The starting design is a 64-residue minibinder that lays its second and third helices against a largely hydrophobic, helical surface of a TetR/AcrR family transcriptional regulator from Klebsiella pneumoniae. All structures and effects on binding here are computed estimates, untested by experiment.

Target sequence: MARPTLHDKSETLGRAIHVFWRKGFSNTSIKDLEMALDMRPGSIYASFDSKAGLFTQALSVYATHQADKTRSVIQAQQNPLDGLLTLLCCFAQEKPDGQPSYACFLVKSLLEMENDEGEMKNLIRQHLLTMESIFGEYFQ

Starting design: MTEEEILRRAEEIVREYKDDPEEHARKLVEVVKEFKGSDMGRIASKIVLYAAMGGDFKKELLEQ

A model of the two together, with the target as the first chain:
């Protein structure tokens, strides 16, 4: 079995984000992932250790991308309020395929983990705090 | 205006302008403009968080 390249792993994680965003962690089976990622279960476990490991990496990739996008949008504007307007318009247009979902992947995942006190919930919280700190940096 | 009052106002804006995403975004920015300095950044982050919740208010999330 060939090792995934960096761009292959990024593409795989993008597909995982889409599936987990649409279905949630608990409702996504290994068969769903096999089909969506075009990977056999053994390859998934070899690359990501577990369904939870894949989910954690998907969350981190999403969070990093959203933070970078947020910074880029705000930095492109002379007035940070114009950046905020752009971001809010983007959220109004962003929806998972086949679902009238208004919640972003991070927020939806946090709500699913509401009754967990595990490492995954804490990771999601840290990503959300990072997003908040970006606004504190630019809105002075 | 308290954070709870701000988010309640944000919910009303999203509900009132649900079919006009550009207008509700402009209205939400006007809420942020009512603040200054570090308060503006903090309120902006809460408004974006609310938008990221799909307009659904959740107290547990806001207490984080």
């Amino acid at each position: 079995m060939a090792r995934p390249t960096l761009h292959d792993k990024s593409e795989t994680l993008g597909r995982a984000i889409h599936v987990f965003w649409r279905k949630g962690f608990s409702n996504t089976s290994i068969k769903d992932l096999e089909m969506a990622l075009d990977m056999r279960p053994g390859s998934i476990y070899a690359s990501f250790d577990s369904k939870a490991g894949l989910f954690t990496q998907a969350l981190s990739v999403y969070a990093t991308h959203q933070a970078d996008k947020t910074r880029s949008v705000i930095q492109a504007q002379q007035n940070p309020l114009d950046g905020l307007l752009t971001l809010l318009c983007c959220f109004a247009q962003e929806k998972p395929d086949g679902q009238p979902s208004y919640a972003c992947f991070l927020v939806k995942s946090l709500l699913e983990m509401e009754n967990d006190e595990g490492e995954m919930k804490n990771l999601i919280r840290q990503h959300l705090l990072t997003m908040e700190s970006i606004f504190g940096e630019y809105f002075q | 205006m308290t954070e709870e009052e701000i988010l309640r106002r944000a919910e009303e804006i999203v509900r009132e302008y649900k079919d006009d995403p550009e207008e509700h975004a402009r209205k939400l920015v006007e809420v942020v403009k009512e603040f200054k300095g570090s308060d503006m950044g903090r309120i902006a982050s809460k408004i974006v968080l609310y938008a990221a919740m799909g307009g659904d208010f959740k107290k547990e999330l806001l207490e984080q």

Binder helix 2 runs along target L81, L84, L85 and L88, while helix 3 covers the target's F91, F135 and F139. The binder's C-terminal loop reaches on to target L110, L111 and R125. Throughout, residues numbered up to 64 are the binder's, and higher numbers are the target's.

Trial 1 makes the substitutions A25->V and G37->W. A25 in helix 2 rests against target L88 and C89, and the loop residue G37 grazes F139 and Q140. The pair comes out far behind the start in the prediction. No reliable pose emerges, so crowding at either site is only a guess.

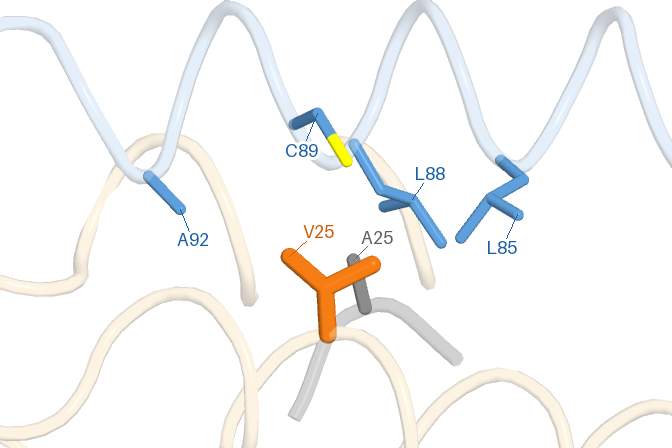
A25->V, with the old side chain in gray, the new one in orange, and target L85, L88, C89 and A92 in blue. These views use one predicted model apiece and draw its polar contacts as dashes; the description keeps to bonds found in a majority of the models.

Trial 2 combines H24->Q, at a helix 2 residue that brushes target A92, with V48->A, where helix 3 meets F91 and F135. The prediction puts it level with the start, which stays the running best. Q24 has no stable partner, A48 keeps only F135, and contacts from R26, I47 and Q64 lapse, apparently at little cost.

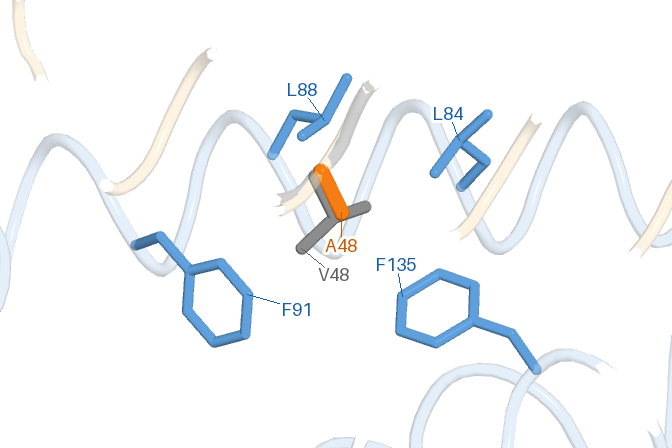
V48->A beside target L84, L88, F91 and F135.

Trial 3 changes neighbors in helix 3, A44->I and S45->N. The alanine touches target F139, and the serine E132 and F135. This design comes out ahead in the prediction and becomes the running best. I44 spans L84, F135 and F139, while N45 adds M131 and a hydrogen bond to the L128 backbone. R42 also settles against E132, though a few other contacts go. Better filling of a hydrophobic hollow, the new hydrogen bond, or both could account for the gain.

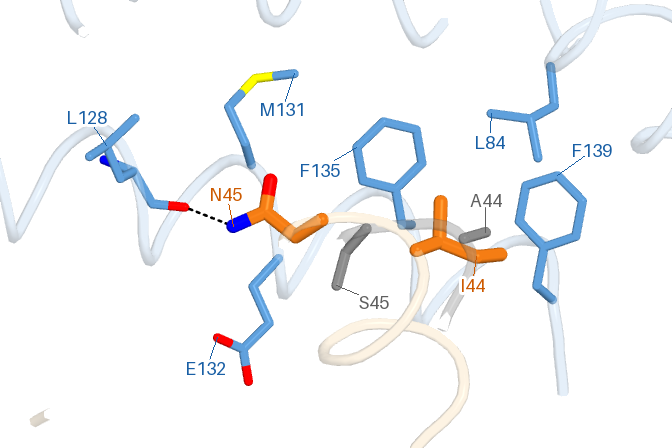
A44->I and S45->N among target L84, L128, M131, E132, F135 and F139.

In trial 4, R26->F alters a helix 2 residue that skims target L85, and A52->Y a helix 3 residue just reaching A103 and C104. The result falls behind the running best in the prediction. F26 engages L85 no more than arginine does, whereas Y52 contacts F91 and hydrogen-bonds to E94. These contacts do not explain the loss.

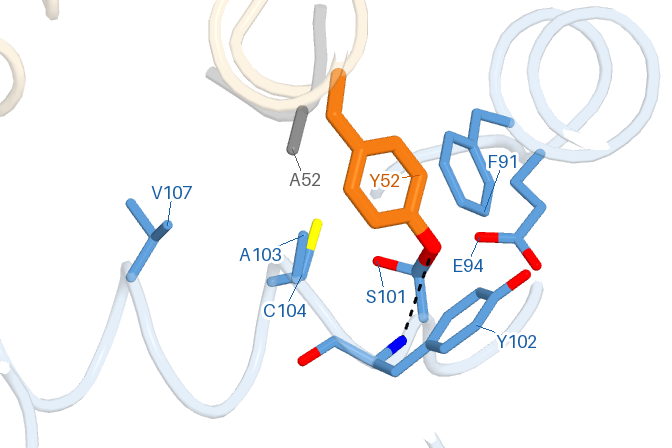
A52->Y near target F91, E94, A103 and C104.

Trial 5 pairs R42->N with I44->R in helix 3, where R42 lies against target E132 and I44 among L84, F135 and F139. In the prediction it lands far behind, and no dependable pose is found. Burying a charge among hydrophobic side chains is a likely cause, although losing R42 may contribute.

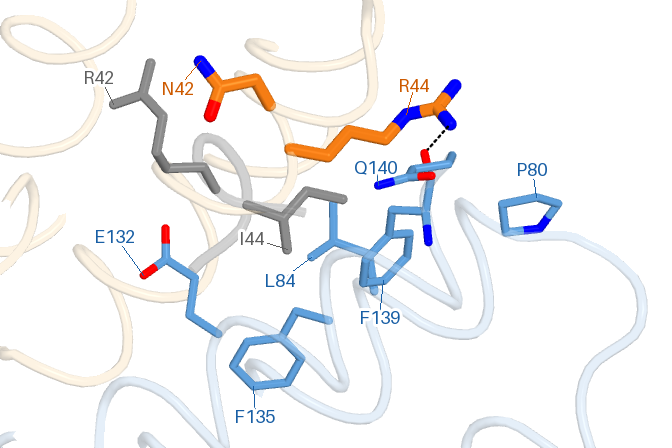
R42->N and I44->R with target L84, E132, F135 and F139.

Trial 6 tries N45->G and Q64->S. N45 bonds to the target's L128 backbone and touches M131, E132 and F135, and the terminal Q64 leans on R125. The predicted result is a tie with the running best. G45 only grazes E132 and F135 and S64 disengages, but G41 gains a backbone hydrogen bond with F139 and A51 meets F91. Either the asparagine is dispensable or these new contacts compensate.

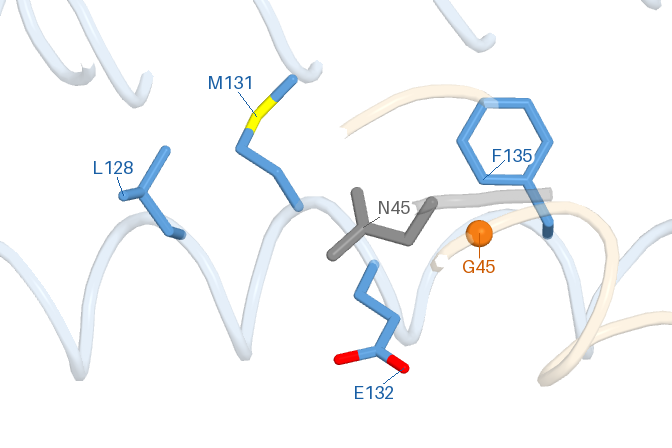
N45->G facing target L128, M131, E132 and F135.

Trial 7 brings L28->H, where helix 2 touches target L88, and A52->K, at the light contact with A103 and C104. It comes out about even in the prediction and is not kept. H28 still meets L88, and K52 lies along F91 and C104, with a backbone hydrogen bond to the latter. Both sites seem to accept polar residues, perhaps because a ring face or lysine's methylenes can still pack.

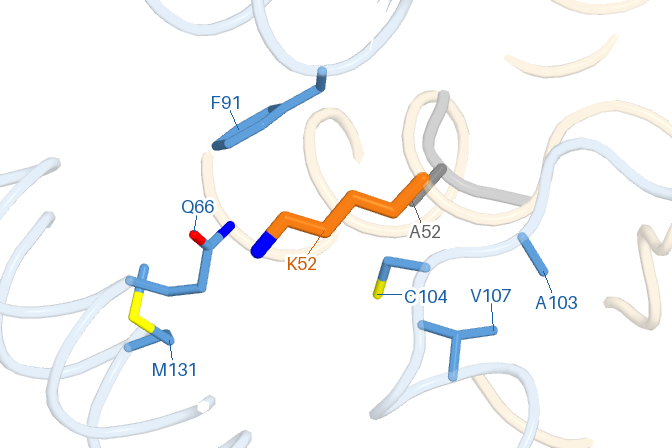
A52->K alongside target F91, A103, C104 and V107.

Trial 8 makes P21->H and R42->Y. P21, early in helix 2, contacts target A92 and Q93, and R42 contacts E132. The prediction hardly moves, so the running best stands. H21 touches F91 and A92 and hydrogen-bonds to the F91 backbone, while Y42 stays against E132, suggesting that position 42 does not need a positive charge.

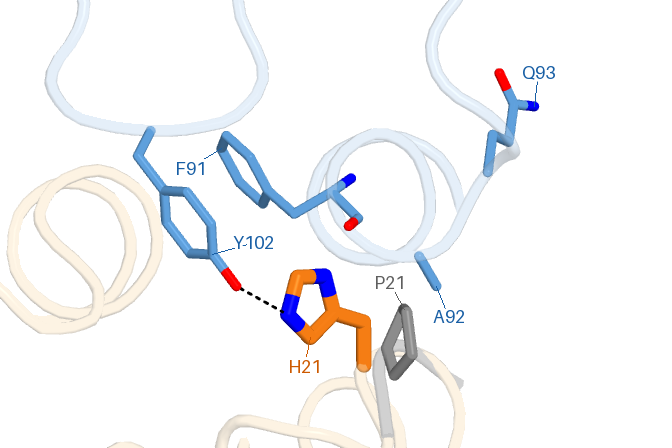
P21->H next to target F91, A92, Q93 and Y102.

Trial 9 enlarges two hydrophobic residues, with V29->I in helix 2, against target L81 and L85, and M40->F in helix 3, against F139. This one comes out behind in the prediction. I29 keeps L85 but trades L81 for L84 and L88, and F40 adds Q140. The extra bulk may disturb how the helices seat, though the contacts show no clear fault.

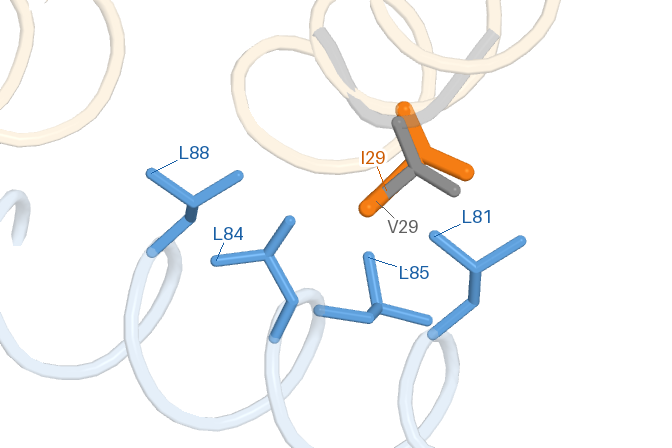
V29->I amid target L81, L84, L85 and L88.

Trial 10 introduces A25->R and K58->R. A25 sits against target L88 and C89, while K58 in the C-terminal loop touches L111 and forms a salt bridge with E114. The prediction leaves the variant far behind. R25 retains only L88, R58 has no lasting contact, and P21 slips off Q93. Arginine is probably too large for the alanine's place, but the lost loop contacts could also matter.

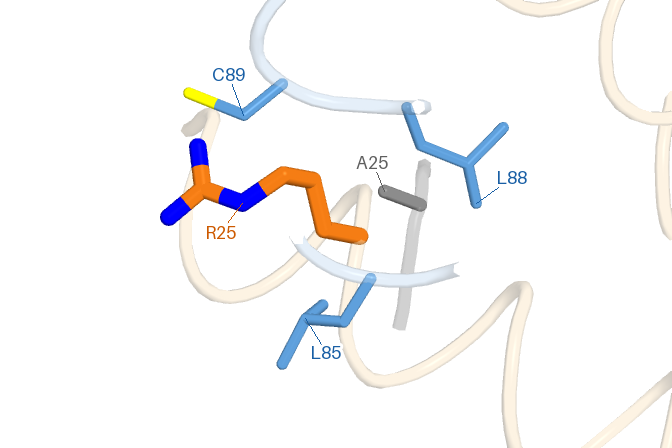
A25->R against target L85, L88 and C89.

In trial 11, V29->F replaces the valine on target L81 and L85, and R42->Q the arginine on E132. The design ends up behind in the prediction. F29 adds L84, yet its neighbors L28 and K33 lose L88 and L81, respectively. Q42 scarcely reaches E132, and N45 loses its hydrogen bond. The ring may be propping helix 2 away from the target.

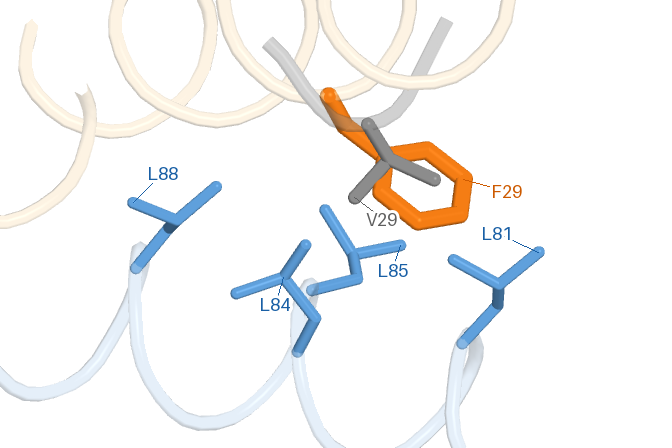
V29->F with target L81, L84, L85 and L88.

Trial 12 couples A51->L with L61->M. A51 in helix 3 brushes target L88, and L61 in the loop rests on L111 and E114, its backbone hydrogen-bonded to R125. Together they come out behind in the prediction. L51 packs against L88 and F91, but M61 holds only L111, so a looser loop may outweigh the added helix contact.

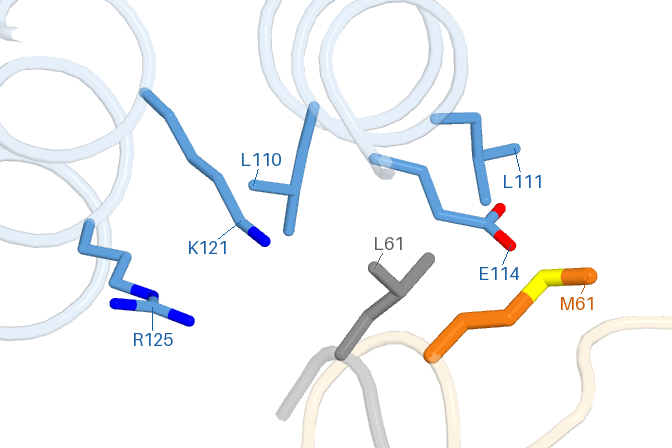
L61->M near target L110, L111, E114 and R125.

Trial 13 makes E22->D, where helix 2 skims target C89, and K58->Q, at the lysine that touches L111 and pairs with E114. It draws level in the prediction and is not carried forward. D22 remains marginal, Q58 keeps L111 without the salt bridge, and D56 gains a hydrogen bond to S101. That salt bridge therefore looks replaceable.

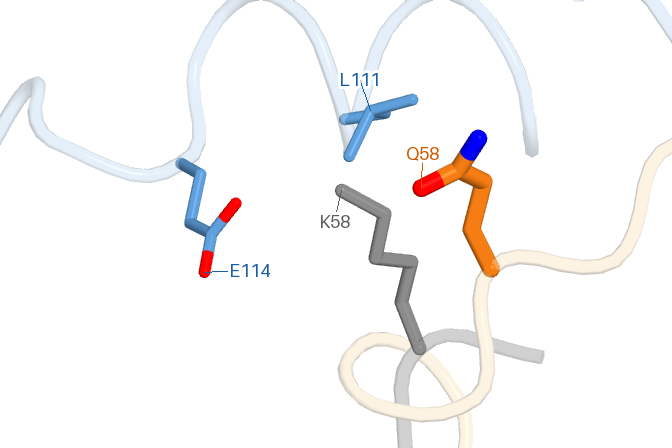
K58->Q beside target L111 and E114.

Trial 14 applies F57->V and K59->F to loop residues that have no consistent contact with the target. The prediction places it ahead, making it the running best. V57 now touches V107 and L111, while F59 stays off the interface. In addition, L49 and L62 reach V107, and M53 reaches C104. The loop seems to settle more closely over this hydrophobic patch, and either substitution could be responsible.

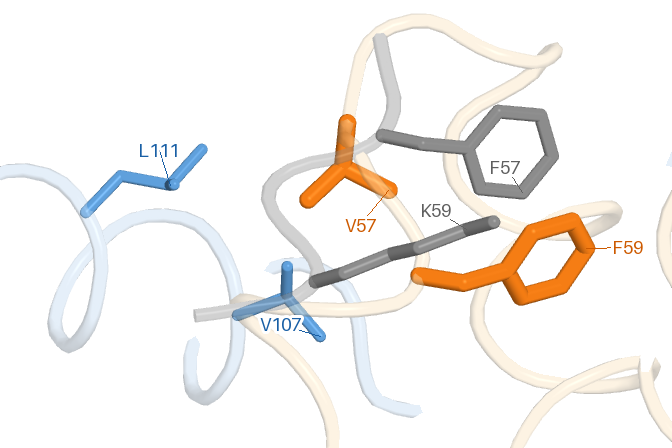
F57->V and K59->F with target V107 and L111.

Trial 15 combines A25->L, at the contact with target L88 and C89, and R42->Q, at the contact with E132. It comes out far behind in the prediction, without a trustworthy pose. Valine, arginine and leucine at position 25 have each accompanied a large loss, which points to a lack of room there, although none is tested alone.

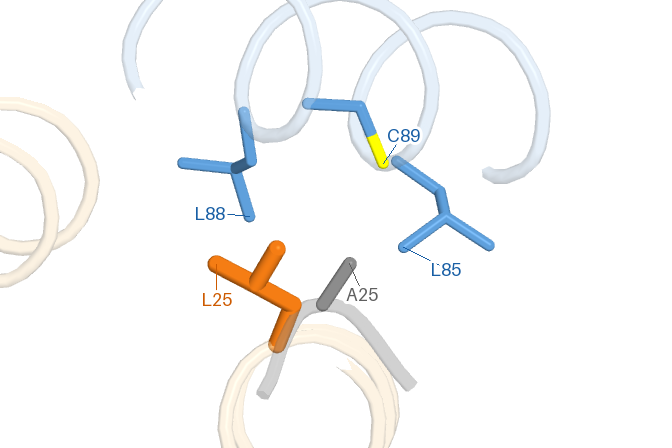
A25->L facing target L85, L88 and C89.

Trial 16 pairs H24->Q with L61->K. Here H24 grazes target L88, and L61 lies on L111 and E114. The pair comes out ahead in the prediction, and both are carried forward. Q24 only brushes A92, whereas K61 keeps both of the leucine's partners and adds a salt bridge with E114. Lysine plausibly suits the spot by offering a hydrocarbon stem to L111 and a charge to E114, though a contribution from Q24 cannot be excluded.

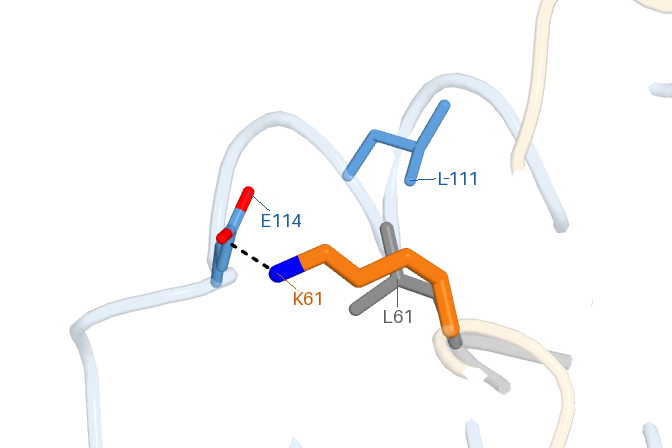
L61->K next to target L111 and E114.

Trial 17 makes I44->L and M53->V in helix 3. I44 contacts target L84, F135 and F139, and M53 contacts V107 and K108. In the prediction the design drops far behind. L44 keeps the same partners, V53 exchanges K108 for A103, and Q64 leaves L129 while gaining a backbone hydrogen bond to R125. Such modest shifts hardly explain so large a loss, but side-chain shape may matter at either site.

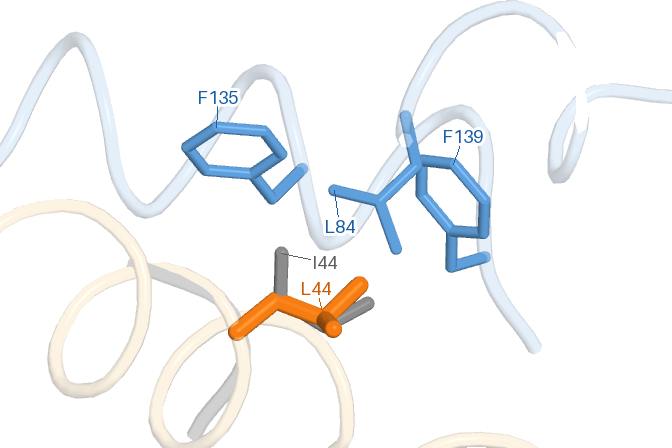
I44->L among target L84, F135 and F139.

Trial 18 reverses two loop charges with D56->R and E63->K. D56 has no regular target partner, and E63 just reaches R125. The variant comes out behind in the prediction. R56 grazes Y102, K63 makes no stable contact, K61 loses L111 and Q64 loses L129. Added positive charge may unsettle the loop, particularly near R125.

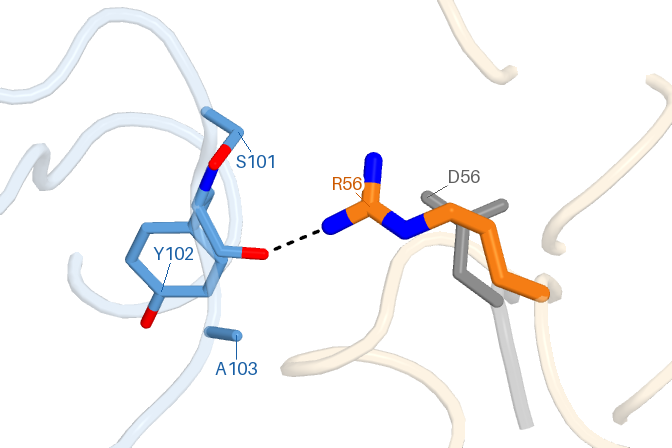
D56->R near target S101, Y102 and A103.

The best design overall is that of trial 16, carrying H24->Q, A44->I, S45->N, F57->V, K59->F and L61->K. It comes out far ahead of the start in the prediction, with a confidently modeled interface.

Final design: MTEEEILRRAEEIVREYKDDPEEQARKLVEVVKEFKGSDMGRIINKIVLYAAMGGDVKFEKLEQ

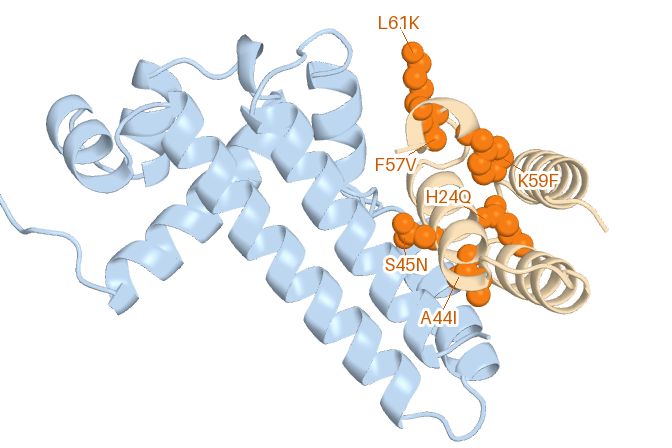
The whole final complex, with the target in pale blue, the binder in pale orange and the side chains that differ from the start as orange spheres.

Against this target, the predictions favor closely fitted hydrophobic side chains, with the caveat that every substitution is judged as one of a pair. On binder helix 2, that means alanine at 25 against target L88 and C89, and valine at 29 among L81, L84 and L85. On helix 3, they favor isoleucine at 44 between L84, F135 and F139, and methionine at 53 over V107 and K108, while positions 45 and 48 tolerate smaller residues. The loop fares best with valine at 57 on L111, accompanied by phenylalanine at 59, and with lysine at 61 pairing with E114. The things to avoid are extra bulk at 25 or 29, charge or altered branching at 44, and positive charges at 56 and 63 together. Added contacts from a large residue, such as leucine at 51 or tyrosine at 52, are no assurance of better predicted binding.